# A nanobody against a Stenotrophomonas response regulator

An arginine sits in a loop of the target, beside a patch of helical surface rich in leucine, valine and methionine. The target is a two-component system response regulator from Stenotrophomonas, and the binder is a nanobody. All structures and binding outcomes here are computed predictions, not laboratory measurements.

Target sequence: MSTPIRVLLVEDQEDLRELLADVIQGAGAEVRTAETANAAMALLREGYRCDVLFSDIHMPGTLSGADLASYVQRTLPEATVILASGHPRFQLAPLPAGTLFLQKPFRLNQFMELIQPRA

Starting nanobody: QVQLVESGGGLVQPGGSLRLSCAASGSTLDNYLVGWYRQAPGEQRESVASMFRDVPIYYADSVKGRFTISRDNAKNTVALQMNSLKPEDTAVYYCHAERYSRSEYPDYWGQGTQVTVSS

Co-folded model of the target and the binder:
Amino acid sequence: MSTPIRVLLVEDQEDLRELLADVIQGAGAEVRTAETANAAMALLREGYRCDVLFSDIHMPGTLSGADLASYVQRTLPEATVILASGHPRFQLAPLPAGTLFLQKPFRLNQFMELIQPRA
Amino acid sequence: QVQLVESGGGLVQPGGSLRLSCAASGSTLDNYLVGWYRQAPGEQRESVASMFRDVPIYYADSVKGRFTISRDNAKNTVALQMNSLKPEDTAVYYCHAERYSRSEYPDYWGQGTQVTVSS
């Protein structure tokens, strides 16, 4: 029996976080949200396991989405890691190897194409 | 099936204002992510503003503080109030609506309305 994919959604803008969480749940996936990278890191260290991490790169707090990406890639190597920013990729510091990038603003089908588990 | 029709474009002097309107038919926009895009000659189409239900979720940096997206659910319309217009705002403006569903992500575009800001 298949289980729903589990998405950790890290987004500090409340309205966008709620919209994306609704979209993920509507697709039949399980979603857990966090407002900051620090909160998301705490969940991961307490044993939460995800199939997909979706995170903004820059958020309030001491940790970034890149810190989350590095942690997840080490501890959950099968997980898909997606980082998002309002800036184009070439203006950003190098992202951890193997991460996917999505520039804001994005369309809902762009978002879900990355979330869906596909080869 | 949704049809979108824009109106309100035109010629205006720098510093002026315009209000664009987008009338929807075929379905209500209640559960749609709605927004405005624009495209100037030789440039890629860019997102200008978007909202979900009654909440704006995005404004392009170049229009923040000058443009306001809104909707009127009774009339099934989406509007873009454009104040303090600049020559750089000259473009064809498109209304856009998309909805997330379990198996499909339909999206719809209007035909576009020209906005020209010139002395």

Numbering runs sequentially along each chain, without an antibody scheme. The nanobody's binding loops are CDR1, CDR2 and CDR3. Each variant is made from, and compared with, the best design so far, called the baseline.

## The hydrophobic patch and its borders

Q: The binder's Leu33, in CDR1, rests against the target's Leu19 and Leu108. What does swapping Leu33 to Asp do?

A: It is predicted to be very harmful, and the model can no longer place the nanobody with confidence. The likely cost is burying a negative charge against leucines that cannot replace its hydrogen bonds to water.

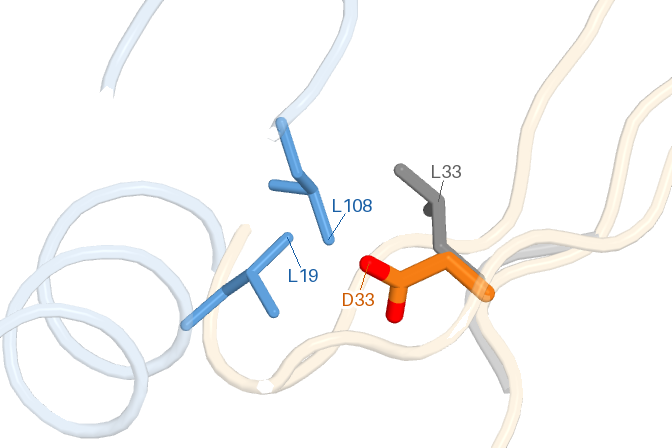
Leu33 to Asp on the baseline pose, with the old side chain gray, the new one orange, and target Leu19 and Leu108 blue. Here and below, any dashes link polar atoms that lie close in one sampled model; the text follows the consensus of the predictions, so the two can differ.

Q: In CDR3, Arg102 only grazes the target's Gly26, Ala27 and Gly28. How does Arg102 to Tyr fare?

A: The variant is far less likely to bind, by the model, and has no reliable placement. Such light contacts do not explain so large a loss.

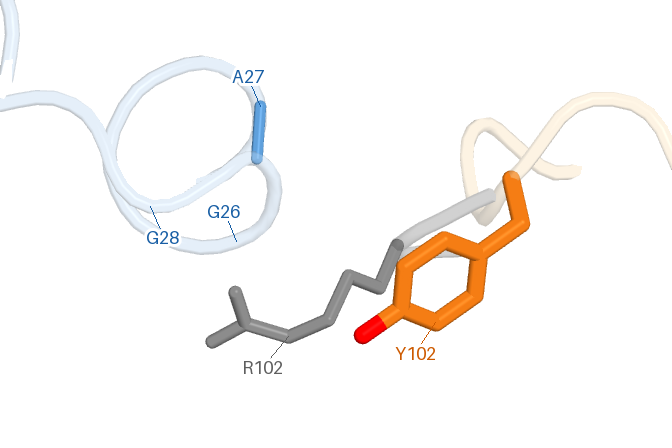
Arg102 to Tyr on the baseline pose, near target Gly26, Ala27 and Gly28.

Q: Binder Leu33 touches target Leu19 and Leu108, His96 brushes target Arg107, and Tyr100 covers target Val23, Gly26, Ala27 and Met112. What about combining Leu33 to Tyr, His96 to Glu and Tyr100 to Leu?

A: This is a much poorer predicted binder, with no settled pose. Crowding at 33 or lost coverage at 100 could contribute, but the effects cannot be separated.

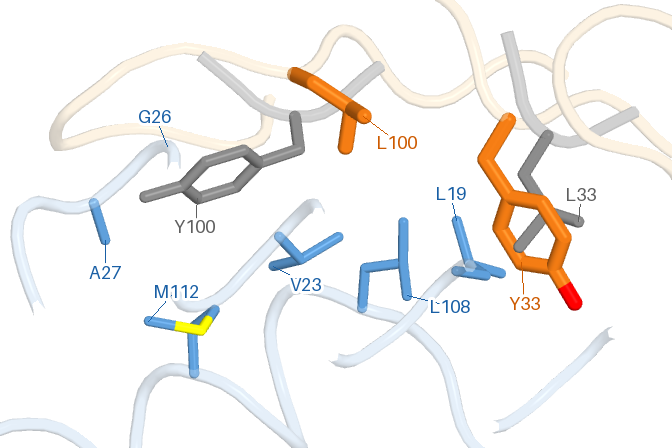
Tyr100 to Leu and Leu33 to Tyr, with target Leu19, Val23, Leu108 and Met112.

Q: Ile57, in CDR2, makes a backbone hydrogen bond to the target's Gln13. What follows from Ile57 to Thr?

A: The swap is predicted to impair binding severely, leaving the complex uncertain. Threonine offers the same backbone, so its smaller, more polar side chain is probably responsible.

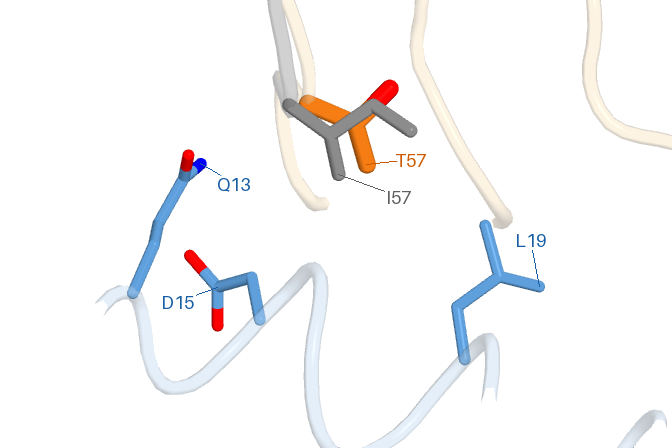
Ile57 to Thr on the baseline pose, near target Gln13, Asp15 and Leu19.

Q: Glu98, in CDR3, lies against the target's Arg107 and Leu108 and hydrogen bonds to that leucine's backbone. How does Glu98 to Tyr compare?

A: By the model, it is much less likely to bind, and no dependable pose emerges. A bulky neutral ring probably cannot reproduce the carboxylate's hydrogen bond or its charge match with the arginine.

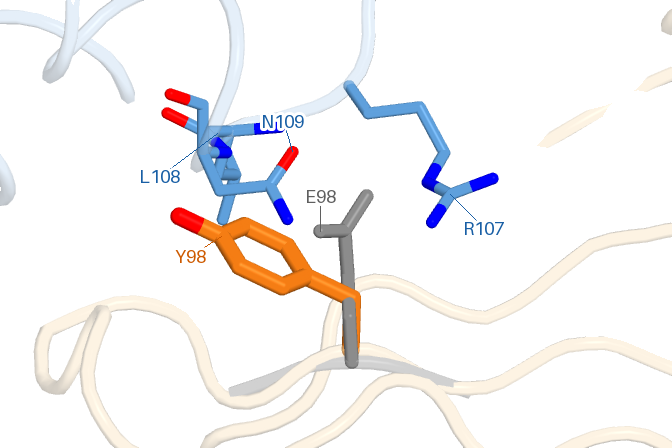
Glu98 to Tyr on the baseline pose, near target Arg107, Leu108 and Asn109.

Q: What if the binder's Arg102, skimming target Gly26, Ala27 and Gly28, is shortened by swapping Arg102 to Ser?

A: This is predicted to be very harmful, with no trustworthy pose. Both a large and a small replacement fare badly, so bulk alone seems an unlikely cause. The starting design remains the baseline.

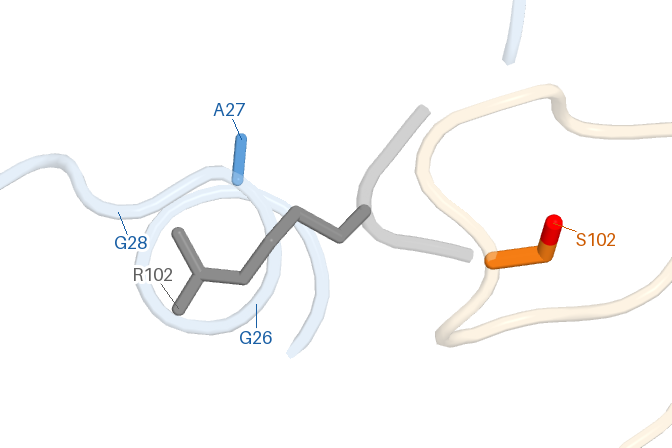
Arg102 to Ser on the baseline pose, near target Gly26, Ala27 and Gly28.

## Along CDR2 and CDR3

Q: Phe52, in CDR2, leans on the target's Leu19. What is the effect of Phe52 to Tyr?

A: It is predicted to improve binding, and Tyr52 joins the baseline. The ring keeps its contact with Leu19 and gains a hydrogen bond to target Asp22. Tyrosine seems to suit a helix that presents hydrophobic and acidic side chains together.

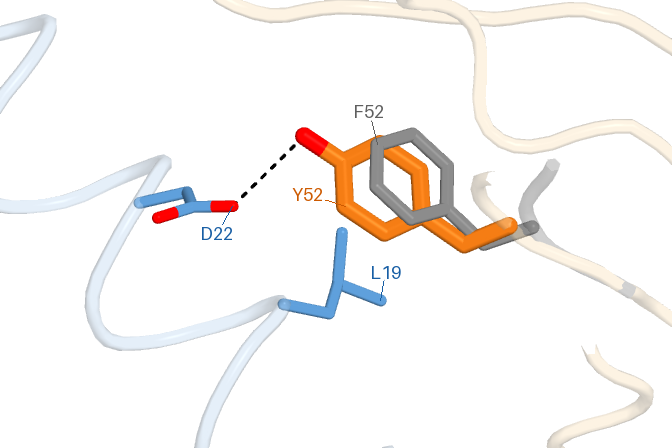
Phe52 to Tyr, with target Leu19 and Asp22.

Q: Binder Arg102 still lightly touches target Gly26, Ala27 and Gly28. What does Arg102 to Gly do?

A: It gives a poorer predicted binder and is not kept. Gly102 grazes Gly26 and Ala27, while binder Tyr105 picks up a contact with target Met112. Extra loop flexibility might be a cost in this setting, but the contacts give no clear reason.

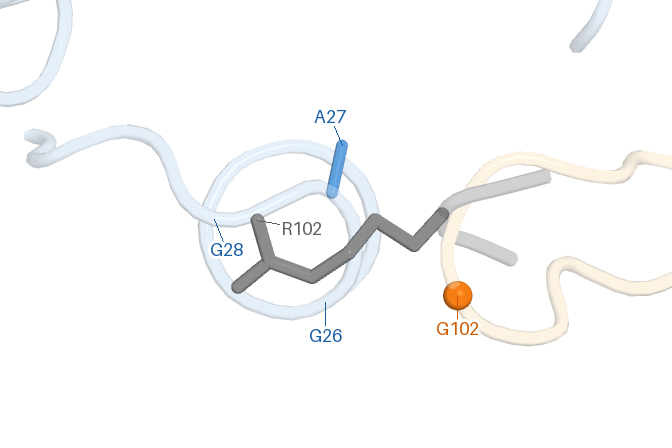
Arg102 to Gly, with target Gly26, Ala27 and Gly28.

Q: Binder Pro56 brushes target Asp15, Tyr100 meets target Val23, Ala27 and Met112, and Asp107 forms a salt bridge with target Arg107. What comes of Pro56 to Leu, Tyr100 to Arg and Asp107 to Leu?

A: Together they are predicted to impair binding greatly, and the pose becomes uncertain. Removing the salt bridge and placing a charge on a hydrophobic surface are both plausible causes, though neither is tested alone.

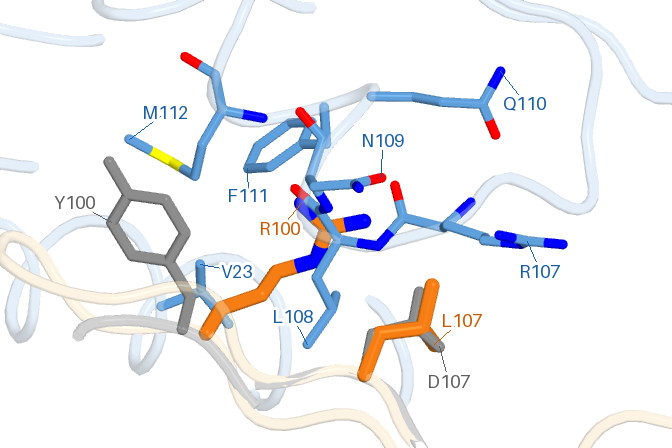
Tyr100 to Arg and Asp107 to Leu on the baseline pose, near target Val23, Arg107, Leu108 and Met112.

Q: Pro106, in CDR3, has no consistent contact with the target. How does Pro106 to Ser fare?

A: The swap is predicted to be helpful and is carried forward. Ser106 makes no lasting contact either, but neighbouring Tyr105 gains target Leu108 and leaves target Arg118. Releasing proline's backbone constraint may let the loop settle more favorably.

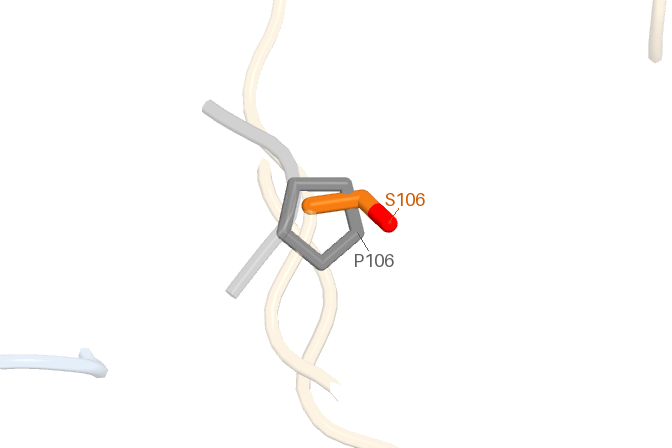
Pro106 to Ser, with no target residue close enough to draw.

Q: Binder Arg53 forms a salt bridge with target Asp22, Glu98 engages target Arg107 and Leu108, and Tyr105 lies on target Leu108 and Asn109. What about Arg53 to Ser, Glu98 to Val and Tyr105 to Trp?

A: The model finds this variant far less likely to bind and cannot place it reliably. Valine cannot make Glu98's side-chain hydrogen bond, which fits the earlier loss at 98, but the missing salt bridge or larger ring could also matter.

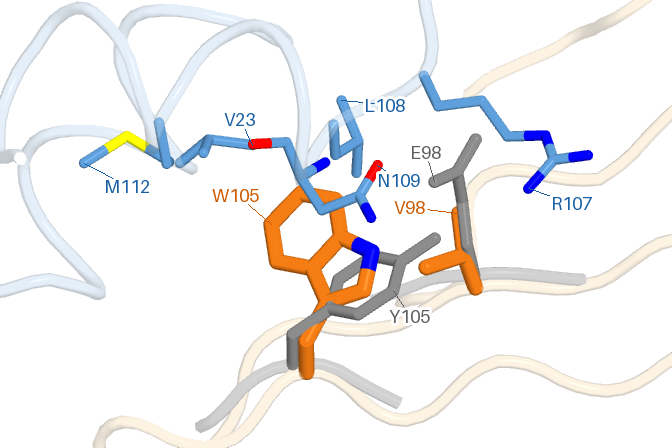
Tyr105 to Trp and Glu98 to Val on the baseline pose, near target Arg107, Leu108 and Asn109.

Q: Asp54, in CDR2, has no regular partner on the target. What does reversing its charge, Asp54 to Arg, do?

A: It is predicted to be harmless but brings no clear gain, so Asp54 stays. Arg54 also finds no steady partner, which probably explains why the charge matters little.

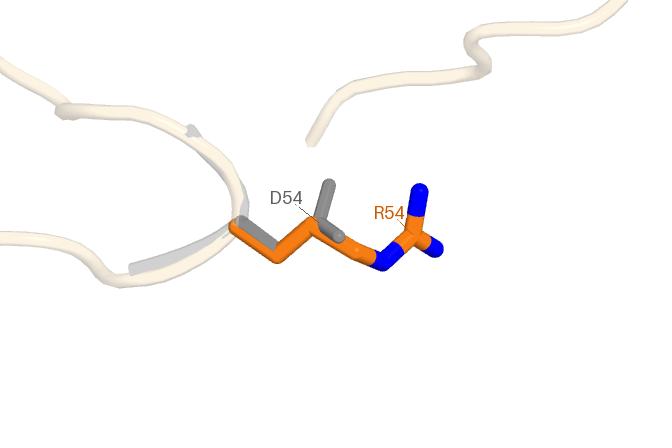
Asp54 to Arg, with no target residue close enough to draw.

Q: Tyr58, in CDR2, sits against the target's Pro105. What happens with Tyr58 to Phe?

A: The result is a far poorer predicted binder whose position is unresolved. Only the hydroxyl is removed, suggesting that it matters, although the proline contact does not show why.

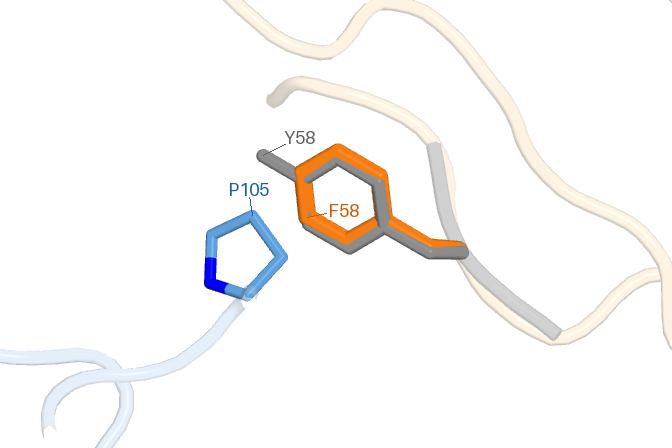
Tyr58 to Phe on the baseline pose, near target Pro105.

## Around the target helix from Leu19 to Ala27

Q: Binder Tyr52 contacts target Leu19 and Asp22. Binder Arg102 and Ser103 now make backbone-to-backbone hydrogen bonds with target Gly26, and Ser103 also bonds to the backbone of target Ala27. How do Tyr52 to Arg, Arg102 to Leu and Ser103 to Val fare?

A: The combination is predicted to be very harmful and yields no credible pose. It may disturb both the aromatic packing and the hydrogen bonds along this helix, but no single swap can be blamed.

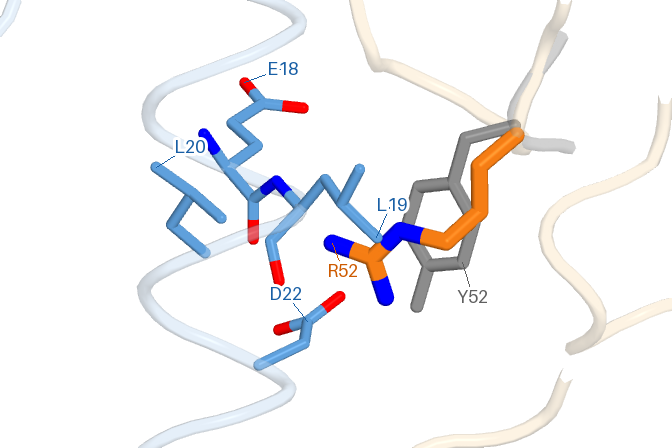
Tyr52 to Arg on the baseline pose, near target Glu18, Leu19, Leu20 and Asp22.

Q: Binder Leu33 meets target Leu19 and Leu108, Tyr52 meets target Leu19 and Asp22, and Tyr100 meets target Val23, Ala27 and Met112. What follows from Leu33 to Val, Tyr52 to Arg and Tyr100 to His?

A: Binding becomes much less likely, by the model, and the arrangement is uncertain. Each new side chain is smaller or more polar, so together they may cover the hydrophobic patch poorly.

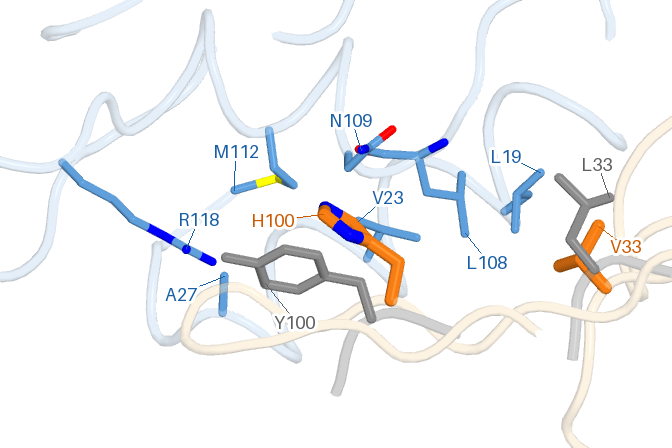
Tyr100 to His and Leu33 to Val on the baseline pose, near target Leu19, Val23, Leu108 and Met112.

Q: With Ser106 in place and binder Arg102 bonded through its backbone to target Gly26, what does Arg102 to Gly do?

A: Here it is predicted to impair binding severely, with no reliable pose. Glycine could make the same bond, so the loss may reflect a change in the shape or mobility of this version of the loop.

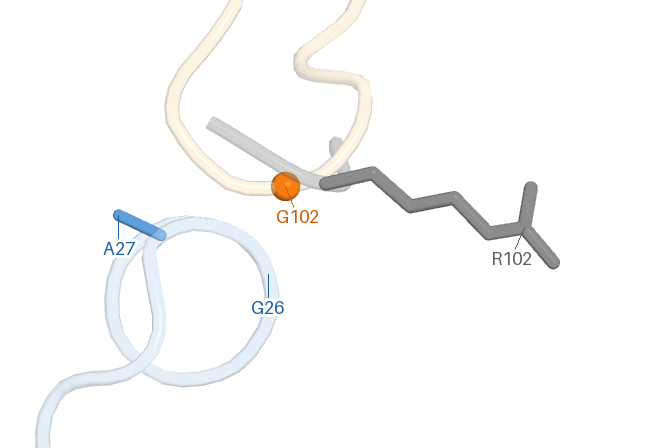
Arg102 to Gly on the baseline pose, near target Gly26 and Ala27.

Q: Binder Thr28, in CDR1, has no stable contact, Val55 rests on target Asp15, and Arg102 bonds to target Gly26. What about Thr28 to Ser, Val55 to Ser and Arg102 to Gly?

A: This is a much poorer predicted binder that the model cannot position confidently. Gly102 alone causes a large loss on this baseline, so little can be learned about the serines.

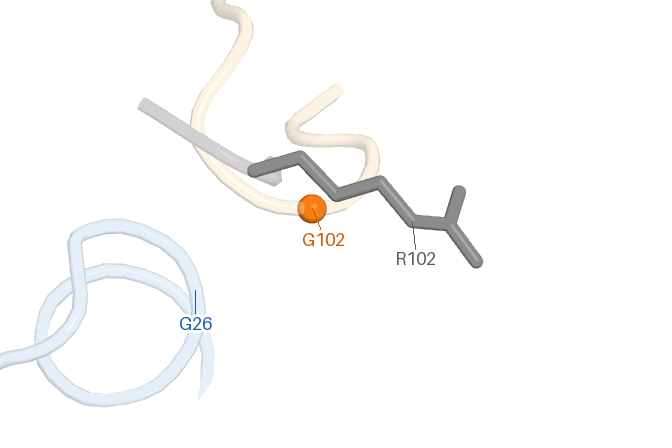
Arg102 to Gly on the baseline pose, near target Gly26.

Q: Tyr100, in CDR3, lies across the target's Val23, Ala27 and Met112. How does Tyr100 to Met compare?

A: It is about as likely to bind, by the model, and the baseline is unchanged. Met100 keeps Val23 and Met112, trading Ala27 for target Leu108 and Asn109. A flexible hydrophobic chain can apparently stand in for the ring.

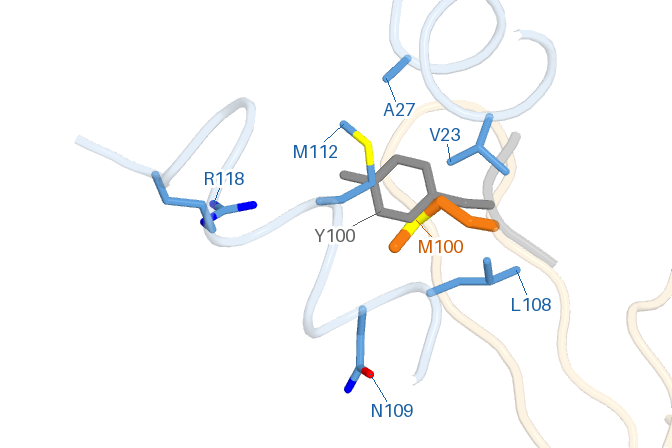
Tyr100 to Met, with target Val23, Ala27, Leu108, Asn109 and Met112.

Q: Binder Ile57 bonds to target Gln13 and touches target Asp15 and Leu16, Tyr100 covers target Val23, Ala27 and Met112, and Arg102 bonds to target Gly26. What comes of Ile57 to Leu, Tyr100 to Phe and Arg102 to Gly?

A: The set is predicted to improve binding and becomes the baseline. Leu57 keeps isoleucine's contacts, Phe100 reaches target Val23, Leu108, Asn109 and Met112, and Gly102 merely brushes target Gly26 and Ala27. Target Asp22 loses its hydrogen bond with Tyr52 and its salt bridge with Arg53.

Better hydrophobic packing may outweigh those losses, though no swap can take the credit alone. Gly102 is predicted to be harmful by itself, so the other swaps seem to offset or alter its effect.

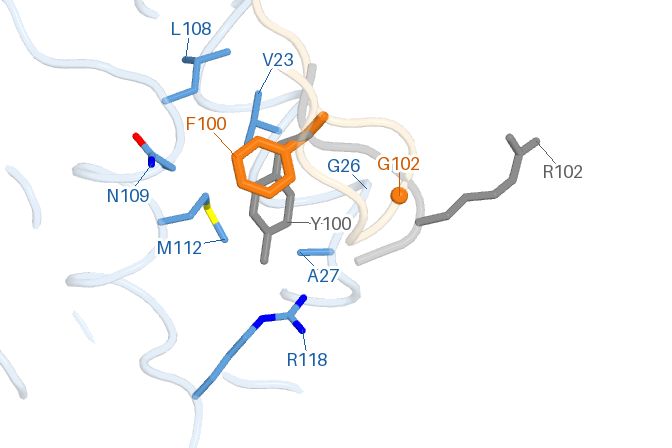
Tyr100 to Phe and Arg102 to Gly, with target Val23, Gly26, Ala27, Leu108, Asn109 and Met112.

## The whole interface

The best design overall carries Phe52 to Tyr, Ile57 to Leu, Tyr100 to Phe, Arg102 to Gly and Pro106 to Ser. It is a far better predicted binder than the start, with a confidently modelled interface.

Final nanobody: QVQLVESGGGLVQPGGSLRLSCAASGSTLDNYLVGWYRQAPGEQRESVASMYRDVPLYYADSVKGRFTISRDNAKNTVALQMNSLKPEDTAVYYCHAERFSGSEYSDYWGQGTQVTVSS

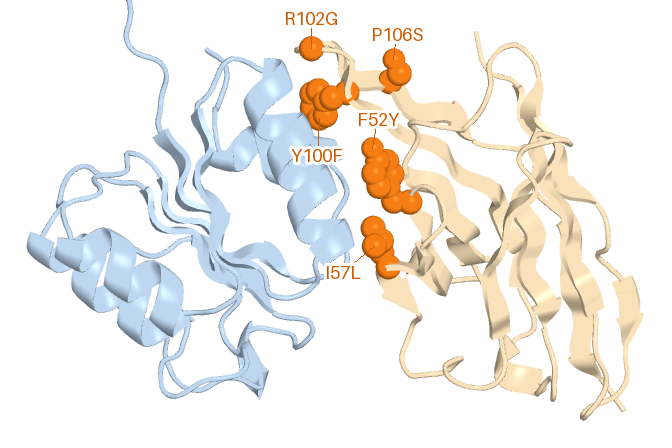
The final complex, with the target pale blue, the binder pale orange and side chains that differ from the start as orange spheres.

The predictions favor hydrophobic cover over the target's Leu19, Val23, Leu108 and Met112. The binder supplies it with leucine at 33, tyrosine at 52 and a large, mostly nonpolar residue at 100, where phenylalanine, tyrosine and methionine all serve. Alongside, they favor leucine or isoleucine at 57, with its backbone bond to target Gln13, and tyrosine at 58 against target Pro105.

Around the target's Arg107, the favored designs keep acidic partners: Glu98, which bonds to the backbone of target Leu108, and Asp107, which forms the salt bridge. Serine is preferred to proline at binder position 106, perhaps for its effect on loop shape.

The predictions argue against aspartate at 33, threonine at 57, removing the hydroxyl at 58 and replacing the glutamate at 98. Position 102 calls for care: every lone replacement of its arginine tried here is predicted to impair binding, and glycine appears in a favored design only alongside Leu57 and Phe100.